Designing a minibinder against bacterial 3-methyladenine DNA glycosylase

The target is bacterial 3-methyladenine DNA glycosylase: MRRFDEIIDLAAERHGGRDALERMLAETRPLAPQDIAKIPDDRILAAMTRRVFSAGFSSKIIDAKWQSFESAFEQFDPARCAWMTEERIDELLKDKDIVRNGAKIKSVQENGRFLTELAEKHGRAARFLAEWPDDDYVGLLGFLKKNGSRLGGETGMHFLRSIGKPAFITMPDVVKALIREQVLSKSPAGKGDFTKIQAALNQWSNQSGLDLTSMSRTLAMSVG

The starting binder has 63 residues: MTEEEEFQEFLKHFREEYAKAGLGNLSEDLAKAEFDFMKKYLAKDKEYTPEEFAKAVAEYQFA

Modelled complex:
């Protein structure tokens, strides 16, 4: 794999030079860890839910219905969501003002339980997420997949970015760049491929001082 | 028809409904979860062919 300065030069050449690239990356700067850590647990559950419902669907439709989601799920209070009865879930399946996907509706209950348990152990879910080290980003993805509901893969990556945490997302152009750099031979699958990704990101971060979000976008922009 | 064969026929038609709605590729995992859940909800008192069921689930989800 080449040095990240060379990848920055490729992206800059494709996107109008170094200054233009910097302006684009500035649009998606992560929050400082102390600002992430202040996010209330109900806003974390809302962010999870937004990404779960957007997966394999339309984020525009989810955005248009979002106020109805907030009402239907009681502003995403984690305790209220965690303790939803099967009768309440059946009522939500009849609510035309939300997207009536049964498994995704159930995930709100399951993720409400997840956040309640996380807060019991660690005080606040956002503090736990903010403090997870970026050089073990893949470890955090595995944690979300194992302990959350429908937060595996790109859904977890999008969730983390949406709350302002530095997040690498395996979008098609990012994967093409990783294959070009010989970090991967194919689209990533399983623990072995993600271990290779983490090692490459750690090396590139040490070279460039860039956060995971900026590196993810620079890689994508170096391809197209 | 086995349950796996029934699901694969459903998946084929369900992806067609997603494409009609302008939606992107639907993963098999997401489709399987919806198939299993909605069988209990929509097919309780009514029999569907896999094609009819795919249309019914899509109509319910998108309406």
């Amino acid at each position: 794999m080449r040095r990240f300065d060379e990848i920055i030069d490729l992206a800059a050449e494709r996107h109008g030079g170094r200054d233009a690239l910097e302006r684009m990356l500035a649009e998606t700067r992560p929050l400082a860890p102390q600002d992430i850590a202040k996010i209330p647990d109900d806003r974390i559950l809302a962010a999870m839910t937004r990404r779960v419902f957007s997966a394999g669907f339309s984020s525009k439709i989810i955005d248009a219905k979002w106020q109805s989601f907030e009402s239907a799920f009681e502003q995403f209070d984690p305790a209220r969501c965690a303790w939803m009865t099967e009768e309440r879930i059946d009522e939500l399946l009849k609510d035309k003002d939300i997207v009536r996907n049964g498994a995704k509706i159930k995930s709100v209950q399951e993720n409400g339980r997840f956040l309640t348990e996380l807060a019991e152990k660690h005080g606040r879910a956002a503090r736990f997420l903010a403090e997870w080290p970026d050089d073990d980003y893949v470890g955090l993805l595995g944690f979300l997949k194992k302990n959350g509901s429908r937060l595996g893969g790109e859904t977890g990556m999008h969730f983390l970015r949406s709350i302002g945490k530095p997040a690498f997302i395996t979008m098609p152009d990012v994967v093409k760049a990783l294959i070009r750099e010989q970090v991967l031979s194919k689209s990533p699958a399983g623990k072995g491929d993600f271990t290779k990704i983490q090692a490459a990101l750690n090396q590139w971060s040490n070279q460039s001082g860039l956060d995971l979000t900026s590196m993810s976008r620079t890689l994508a922009m170096s391809v197209g | 028809m086995t349950e796996e064969e029934e699901f694969q026929e459903f998946l084929k038609h369900f992806r067609e409904e997603y494409a009609k709605a302008g939606l992107g590729n639907l993963s098999e995992d997401l489709a399987k979860a919806e198939f299993d859940f909605m069988k209990k909800y929509l097919a309780k008192d009514k029999e569907y062919t896999p094609e009819e069921f795919a249309k019914a689930v899509a109509e319910y989800q998108f309406a």

All structures and effects on binding described here are computed predictions, and none has been measured.

The first design makes two changes to the starting binder, Tyr60Val in helix 3 and Phe62Asn in the C-terminal loop. The pair is predicted to be harmful. Both changes replace an aromatic ring with a smaller side chain, but neither binder can be placed reliably on the target, so contacts cannot explain the result. The starting binder remains the incumbent, the best design so far.

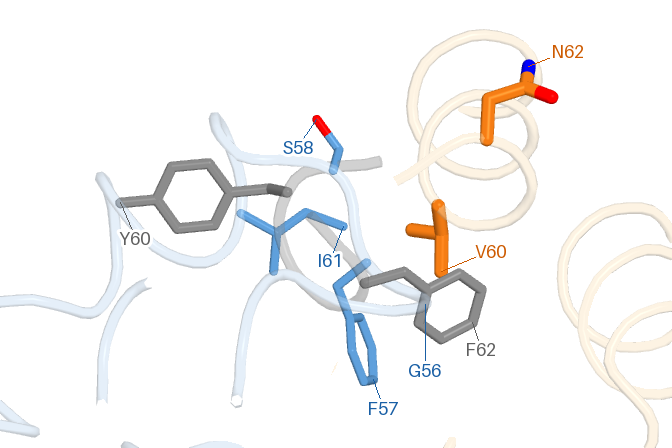
Tyr60Val and Phe62Asn near target Gly56, Phe57, Ser58 and Ile61, with the old binder laid onto the new pose, old side chains gray, new ones orange and target residues blue. The close-ups each come from a single predicted structure, whose polar contacts are dashed; the text follows the consensus of the predictions, so the two can differ.

Ala33Glu, in helix 2, is predicted to be harmful. It puts a longer, negatively charged side chain in place of a methyl group. The binder's position is still uncertain, so the loss cannot be traced to any target residue, and alanine stays.

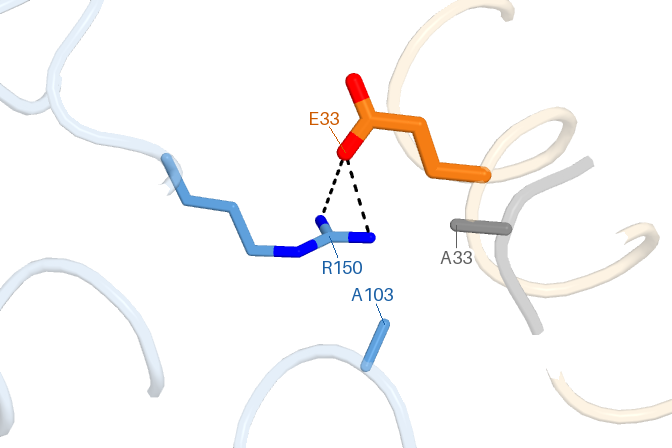
Ala33Glu, with target Ala103 and Arg150.

Next comes Glu34Asn, also in helix 2, and the prediction is that it is harmful. Asparagine is shorter than glutamate and lacks its charge. With no dependable pose before or after, the cause is unresolved, and the change is dropped.

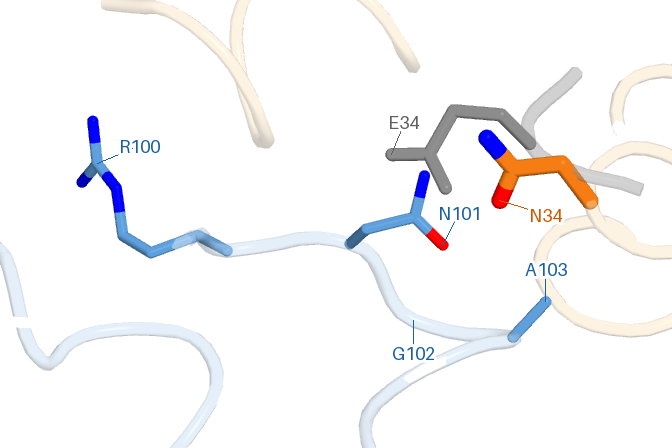
Glu34Asn, with target Arg100, Asn101, Gly102 and Ala103.

Tyr60His, in helix 3, is predicted to be very helpful. The binder now adopts a well-defined pose, in which His60 hydrogen bonds to the backbone of target Leu93 while its own backbone bonds to target Arg100. A compact ring with polar nitrogens plausibly suits this spot, where tyrosine may be too long and the valine tried earlier has no side-chain hydrogen bond to offer. This design becomes the incumbent.

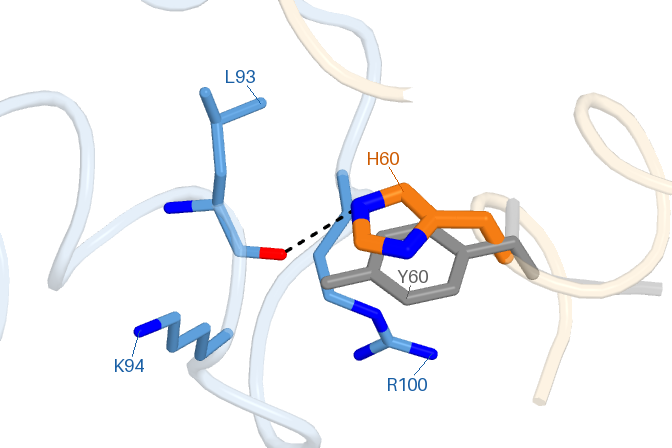
Tyr60His, with target Leu93, Lys94 and Arg100.

In the loop after helix 1, Leu23Tyr is predicted to be harmful. Leucine rests against target Phe57 and Ser58. Tyrosine keeps both contacts and reaches target Ile61 as well, but binder Gln61 loses its packing against target Arg100. The larger ring may shift the binder enough to cost more elsewhere than it gains locally. Leucine is retained.

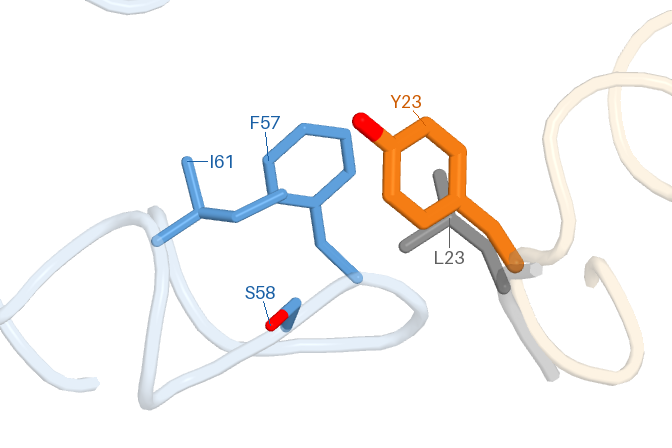
Leu23Tyr, with target Phe57, Ser58 and Ile61.

Asn25Arg, in the same loop, is predicted to be harmful. Asparagine only grazes target Gly56, and arginine finds no lasting partner at all. So faint a lost contact explains little, and the incumbent stands.

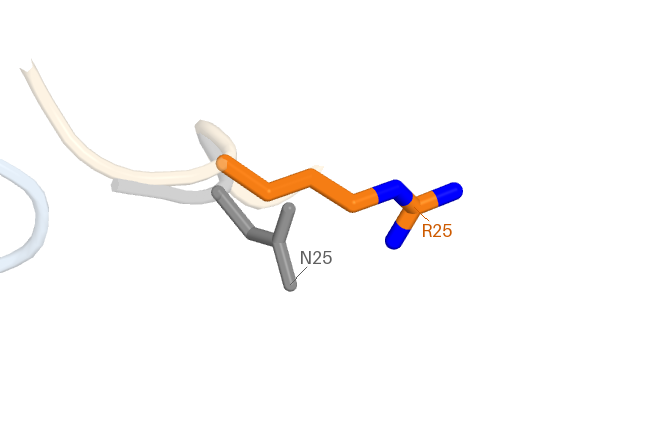
Asn25Arg, with no target residue near enough to be drawn.

A design combining Tyr18Ser in helix 1 with Ala33Ile in helix 2 is predicted to be very harmful. In the incumbent, Tyr18 lies against target Phe57, and Ala33 brushes target Ala103 and Arg150. The new design has no reliable pose. Removing an aromatic contact or crowding the interface with a branched side chain could each be responsible, and both changes are discarded.

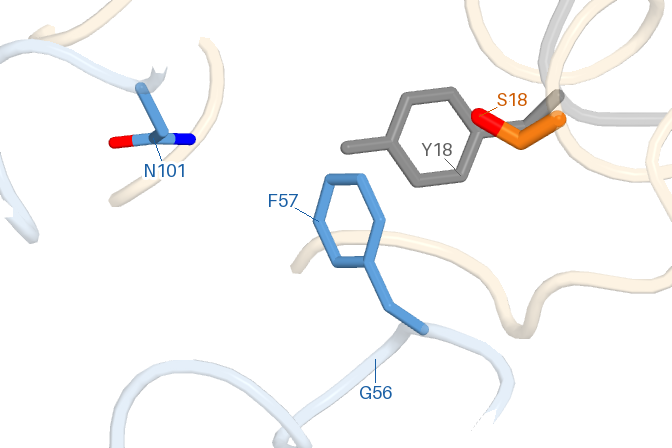
Tyr18Ser, with target Gly56, Phe57 and Asn101.

Leu30Trp in helix 2 and Gln61Tyr in helix 3 are together predicted to be very harmful. Binder Leu30 sits against target Ala55, and binder Gln61 lies along target Val99, Arg100 and Asn101. With the two rings in their place, the binder no longer docks convincingly. Either site may lack room for the added bulk, and neither change is kept.

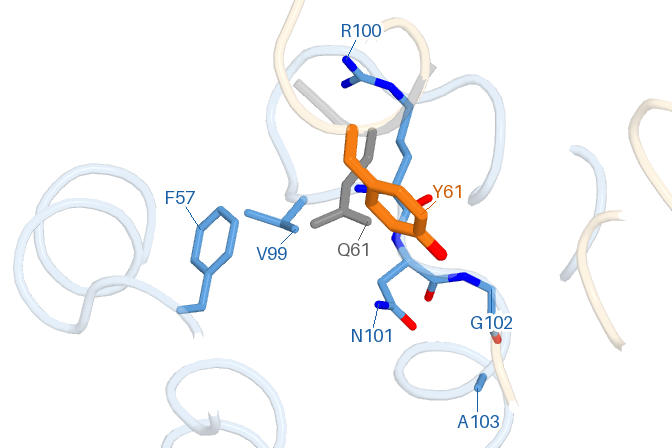
Gln61Tyr laid onto the earlier design's pose, with target Phe57 and Val99 through Ala103.

Pairing Tyr18Phe with Ala63Ser, at the binder's C-terminus, is predicted to be harmful. The local contacts give little warning of this. Phenylalanine meets target Phe57 as tyrosine does, and serine keeps alanine's backbone hydrogen bond to target Arg100 while adding one from its side chain. However, binder Gln61 again stops packing against that arginine. This loss or the missing tyrosine hydroxyl may outweigh the new bond, and the pair is set aside.

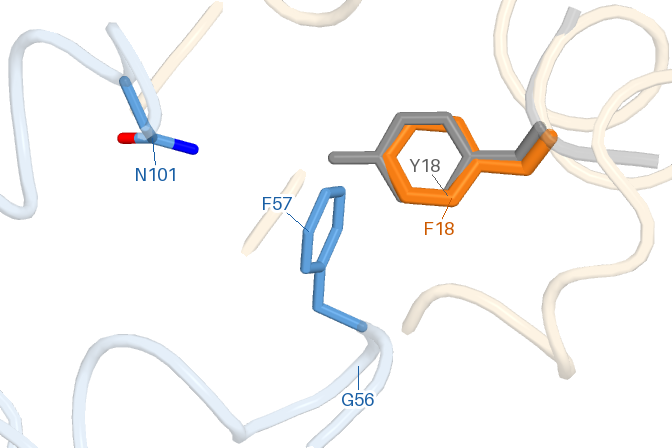
Tyr18Phe, with target Gly56, Phe57 and Asn101.

Met38Tyr in helix 2, made together with Ala63Lys, is predicted to be very harmful. In the incumbent, Met38 lightly touches target Leu93 and Gly102, and the backbone of binder Ala63 bonds to target Arg100. After the changes, the pose becomes uncertain. Tyrosine may be too bulky, or lysine may be repelled by target Lys65 and Arg100, but this design cannot separate the two possibilities. The incumbent is unchanged.

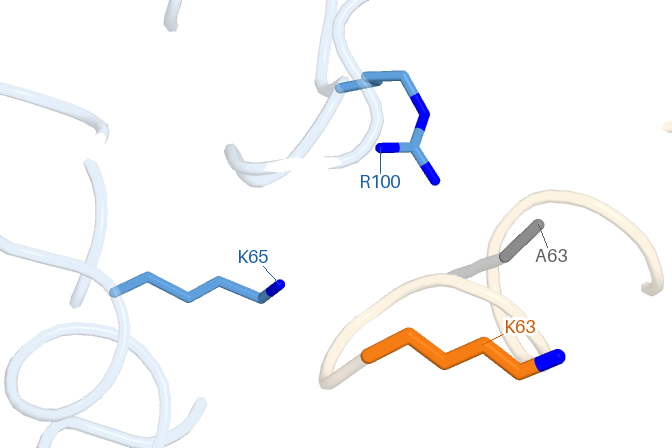
Ala63Lys laid onto the earlier design's pose, with target Lys65 and Arg100.

Ala21Lys in helix 1 and Phe35Tyr in helix 2 are jointly predicted to be helpful. Neither position makes a persistent contact with the target before or after, although the backbone of binder Gln61 gains a hydrogen bond to target Arg100. Both new side chains are more polar and may act indirectly, through the binder's own fold or surface. Neither can be credited alone, and both pass into the new incumbent.

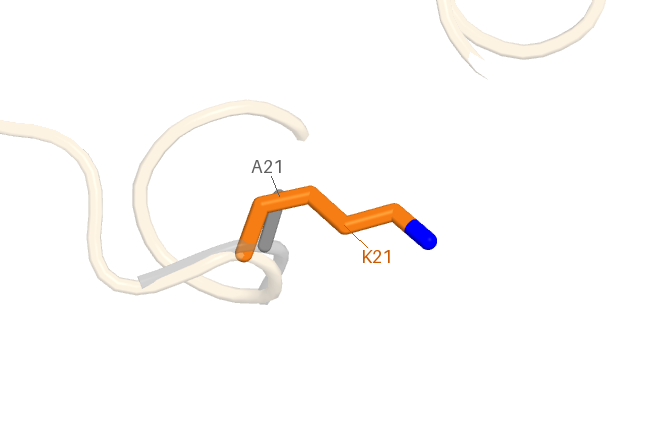
Ala21Lys, with no target residue close enough to appear.

In the C-terminal loop, Phe62Tyr is predicted to be helpful. Phenylalanine contacts target Phe57, whereas tyrosine settles against target Ile61 and Lys65, a partly charged surface that may suit a ring with a polar tip. Elsewhere, binder Leu23 and Asn25 form backbone-to-backbone hydrogen bonds with target Ser58 and Gly56, respectively, and binder Leu26 packs against that glycine.

These gains appear to outweigh two losses, the packing of binder Leu23 against target Ser58 and the backbone bond from binder Gln61 to target Arg100. A single hydroxyl can thus rearrange modelled contacts well beyond its own position. Tyr62 is carried forward.

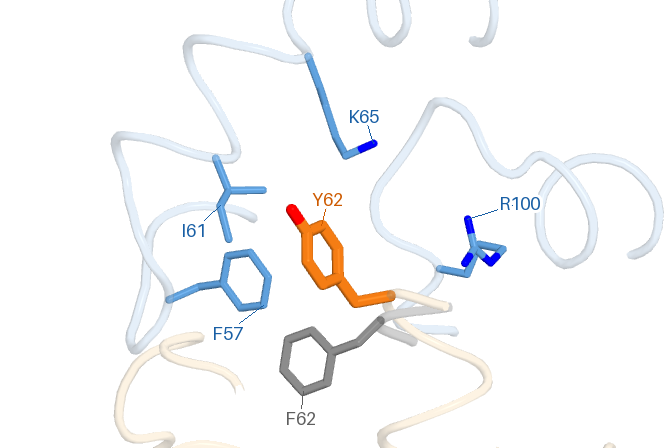
Phe62Tyr, with target Phe57, Ile61, Lys65 and Arg100.

For Phe37Asn, in helix 2, the predicted effect is very harmful. Phenylalanine covers target Leu93 and Gly102, and with asparagine the binder loses its defined placement. Glycine leaves the backbone open to a flat ring, and leucine offers a hydrophobic partner alongside. A small polar amide probably cannot cover such a patch, and phenylalanine stays.

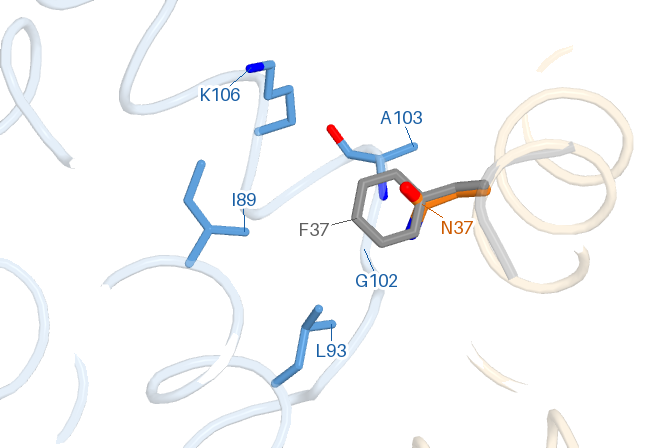
Phe37Asn laid onto the earlier design's pose, with target Ile89, Leu93, Gly102, Ala103 and Lys106.

Phe14Tyr, in helix 1, is predicted to be helpful. Phenylalanine has no consistent contact with the target, while tyrosine just reaches target Asn101. Meanwhile, binder Leu26 loses its packing against target Gly56, and binder Ala63 its backbone bond to target Arg100. The hydroxyl may suit the polar surroundings of the asparagine, though the contacts do not clearly account for the gain. The change joins the incumbent.

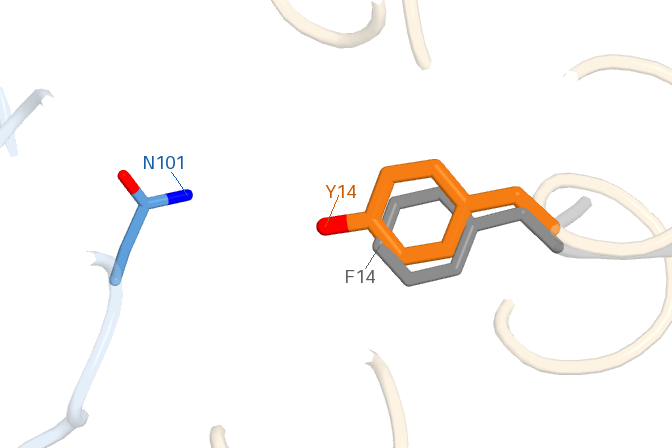
Phe14Tyr, with target Asn101.

In helix 2, Glu34Thr is predicted to be very harmful. Glutamate lies against target Asn101 and hydrogen bonds to the backbone of target Gly102 and Ala103. These two residues begin a helix, where exposed backbone NH groups typically welcome a negative charge. Threonine bonds to target Asn101 instead, and probably lacks the reach and charge to cap the helix, a reading that also fits the earlier Glu34Asn.

Other contacts shift too. Binder Leu30 moves from target Ala55 to Lys104, binder Phe37 leaves target Ala103, and binder Tyr62 leaves target Lys65. Binder Met38 gains packing against target Leu93 and binder Gln61 a hydrogen bond to target Asn101, apparently without making up the loss. Glutamate is kept.

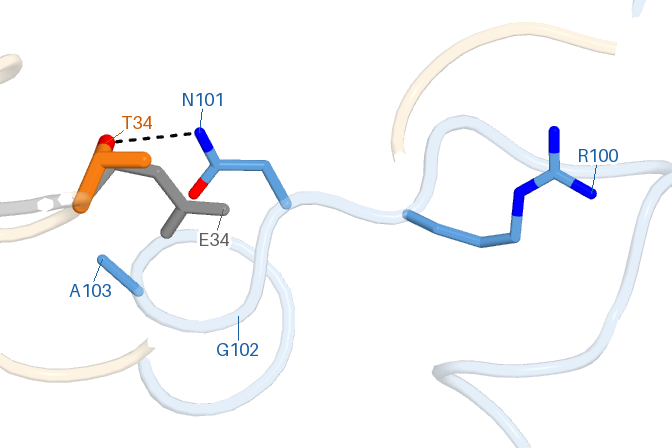
Glu34Thr, with target Arg100, Asn101, Gly102 and Ala103.

The best design overall carries Phe14Tyr, Ala21Lys, Phe35Tyr, Tyr60His and Phe62Tyr. Together these changes are predicted to be very helpful relative to the start, and the interface is modelled with confidence. Its sequence is: MTEEEEFQEFLKHYREEYAKKGLGNLSEDLAKAEYDFMKKYLAKDKEYTPEEFAKAVAEHQYA

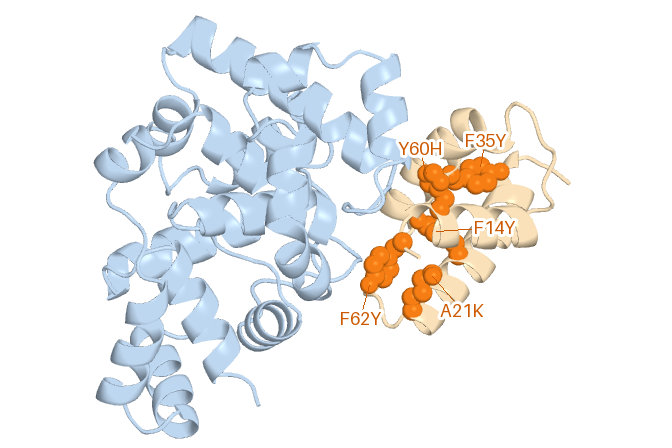
The final complex, with the target pale blue, the binder pale orange and side chains that differ from the start as orange spheres.

Against this target, the predictions favor a binder that hydrogen bonds to exposed backbone. A glutamate at binder position 34 meets target Gly102 and Ala103, a histidine at 60 meets target Leu93, and a glutamine at 61 follows target Val99 to Asn101, pairing its backbone with that of Arg100. Binder Asp29 adds a salt bridge to target Arg150, although no design tests it.

They also favor hydrophobic cover on two patches. Binder Phe37 and the untested Tyr41 lay aromatic rings against target Leu93. Binder Tyr18, Leu23 and Tyr62 gather around target Phe57, with Tyr62 extending to target Ile61 and Lys65, and binder Leu30 resting on target Ala55. Outside these main contacts, tyrosine is preferred at binder position 14, as is the combination of Lys21 and Tyr35.

The predictions argue against short, neutral side chains at binder position 34, a small polar one at 37, tyrosine at 23 and arginine at 25. Added bulk at 30, 33, 38 or 61, serine at 18 and lysine at 63 also look unfavorable, though most of that evidence comes from paired changes.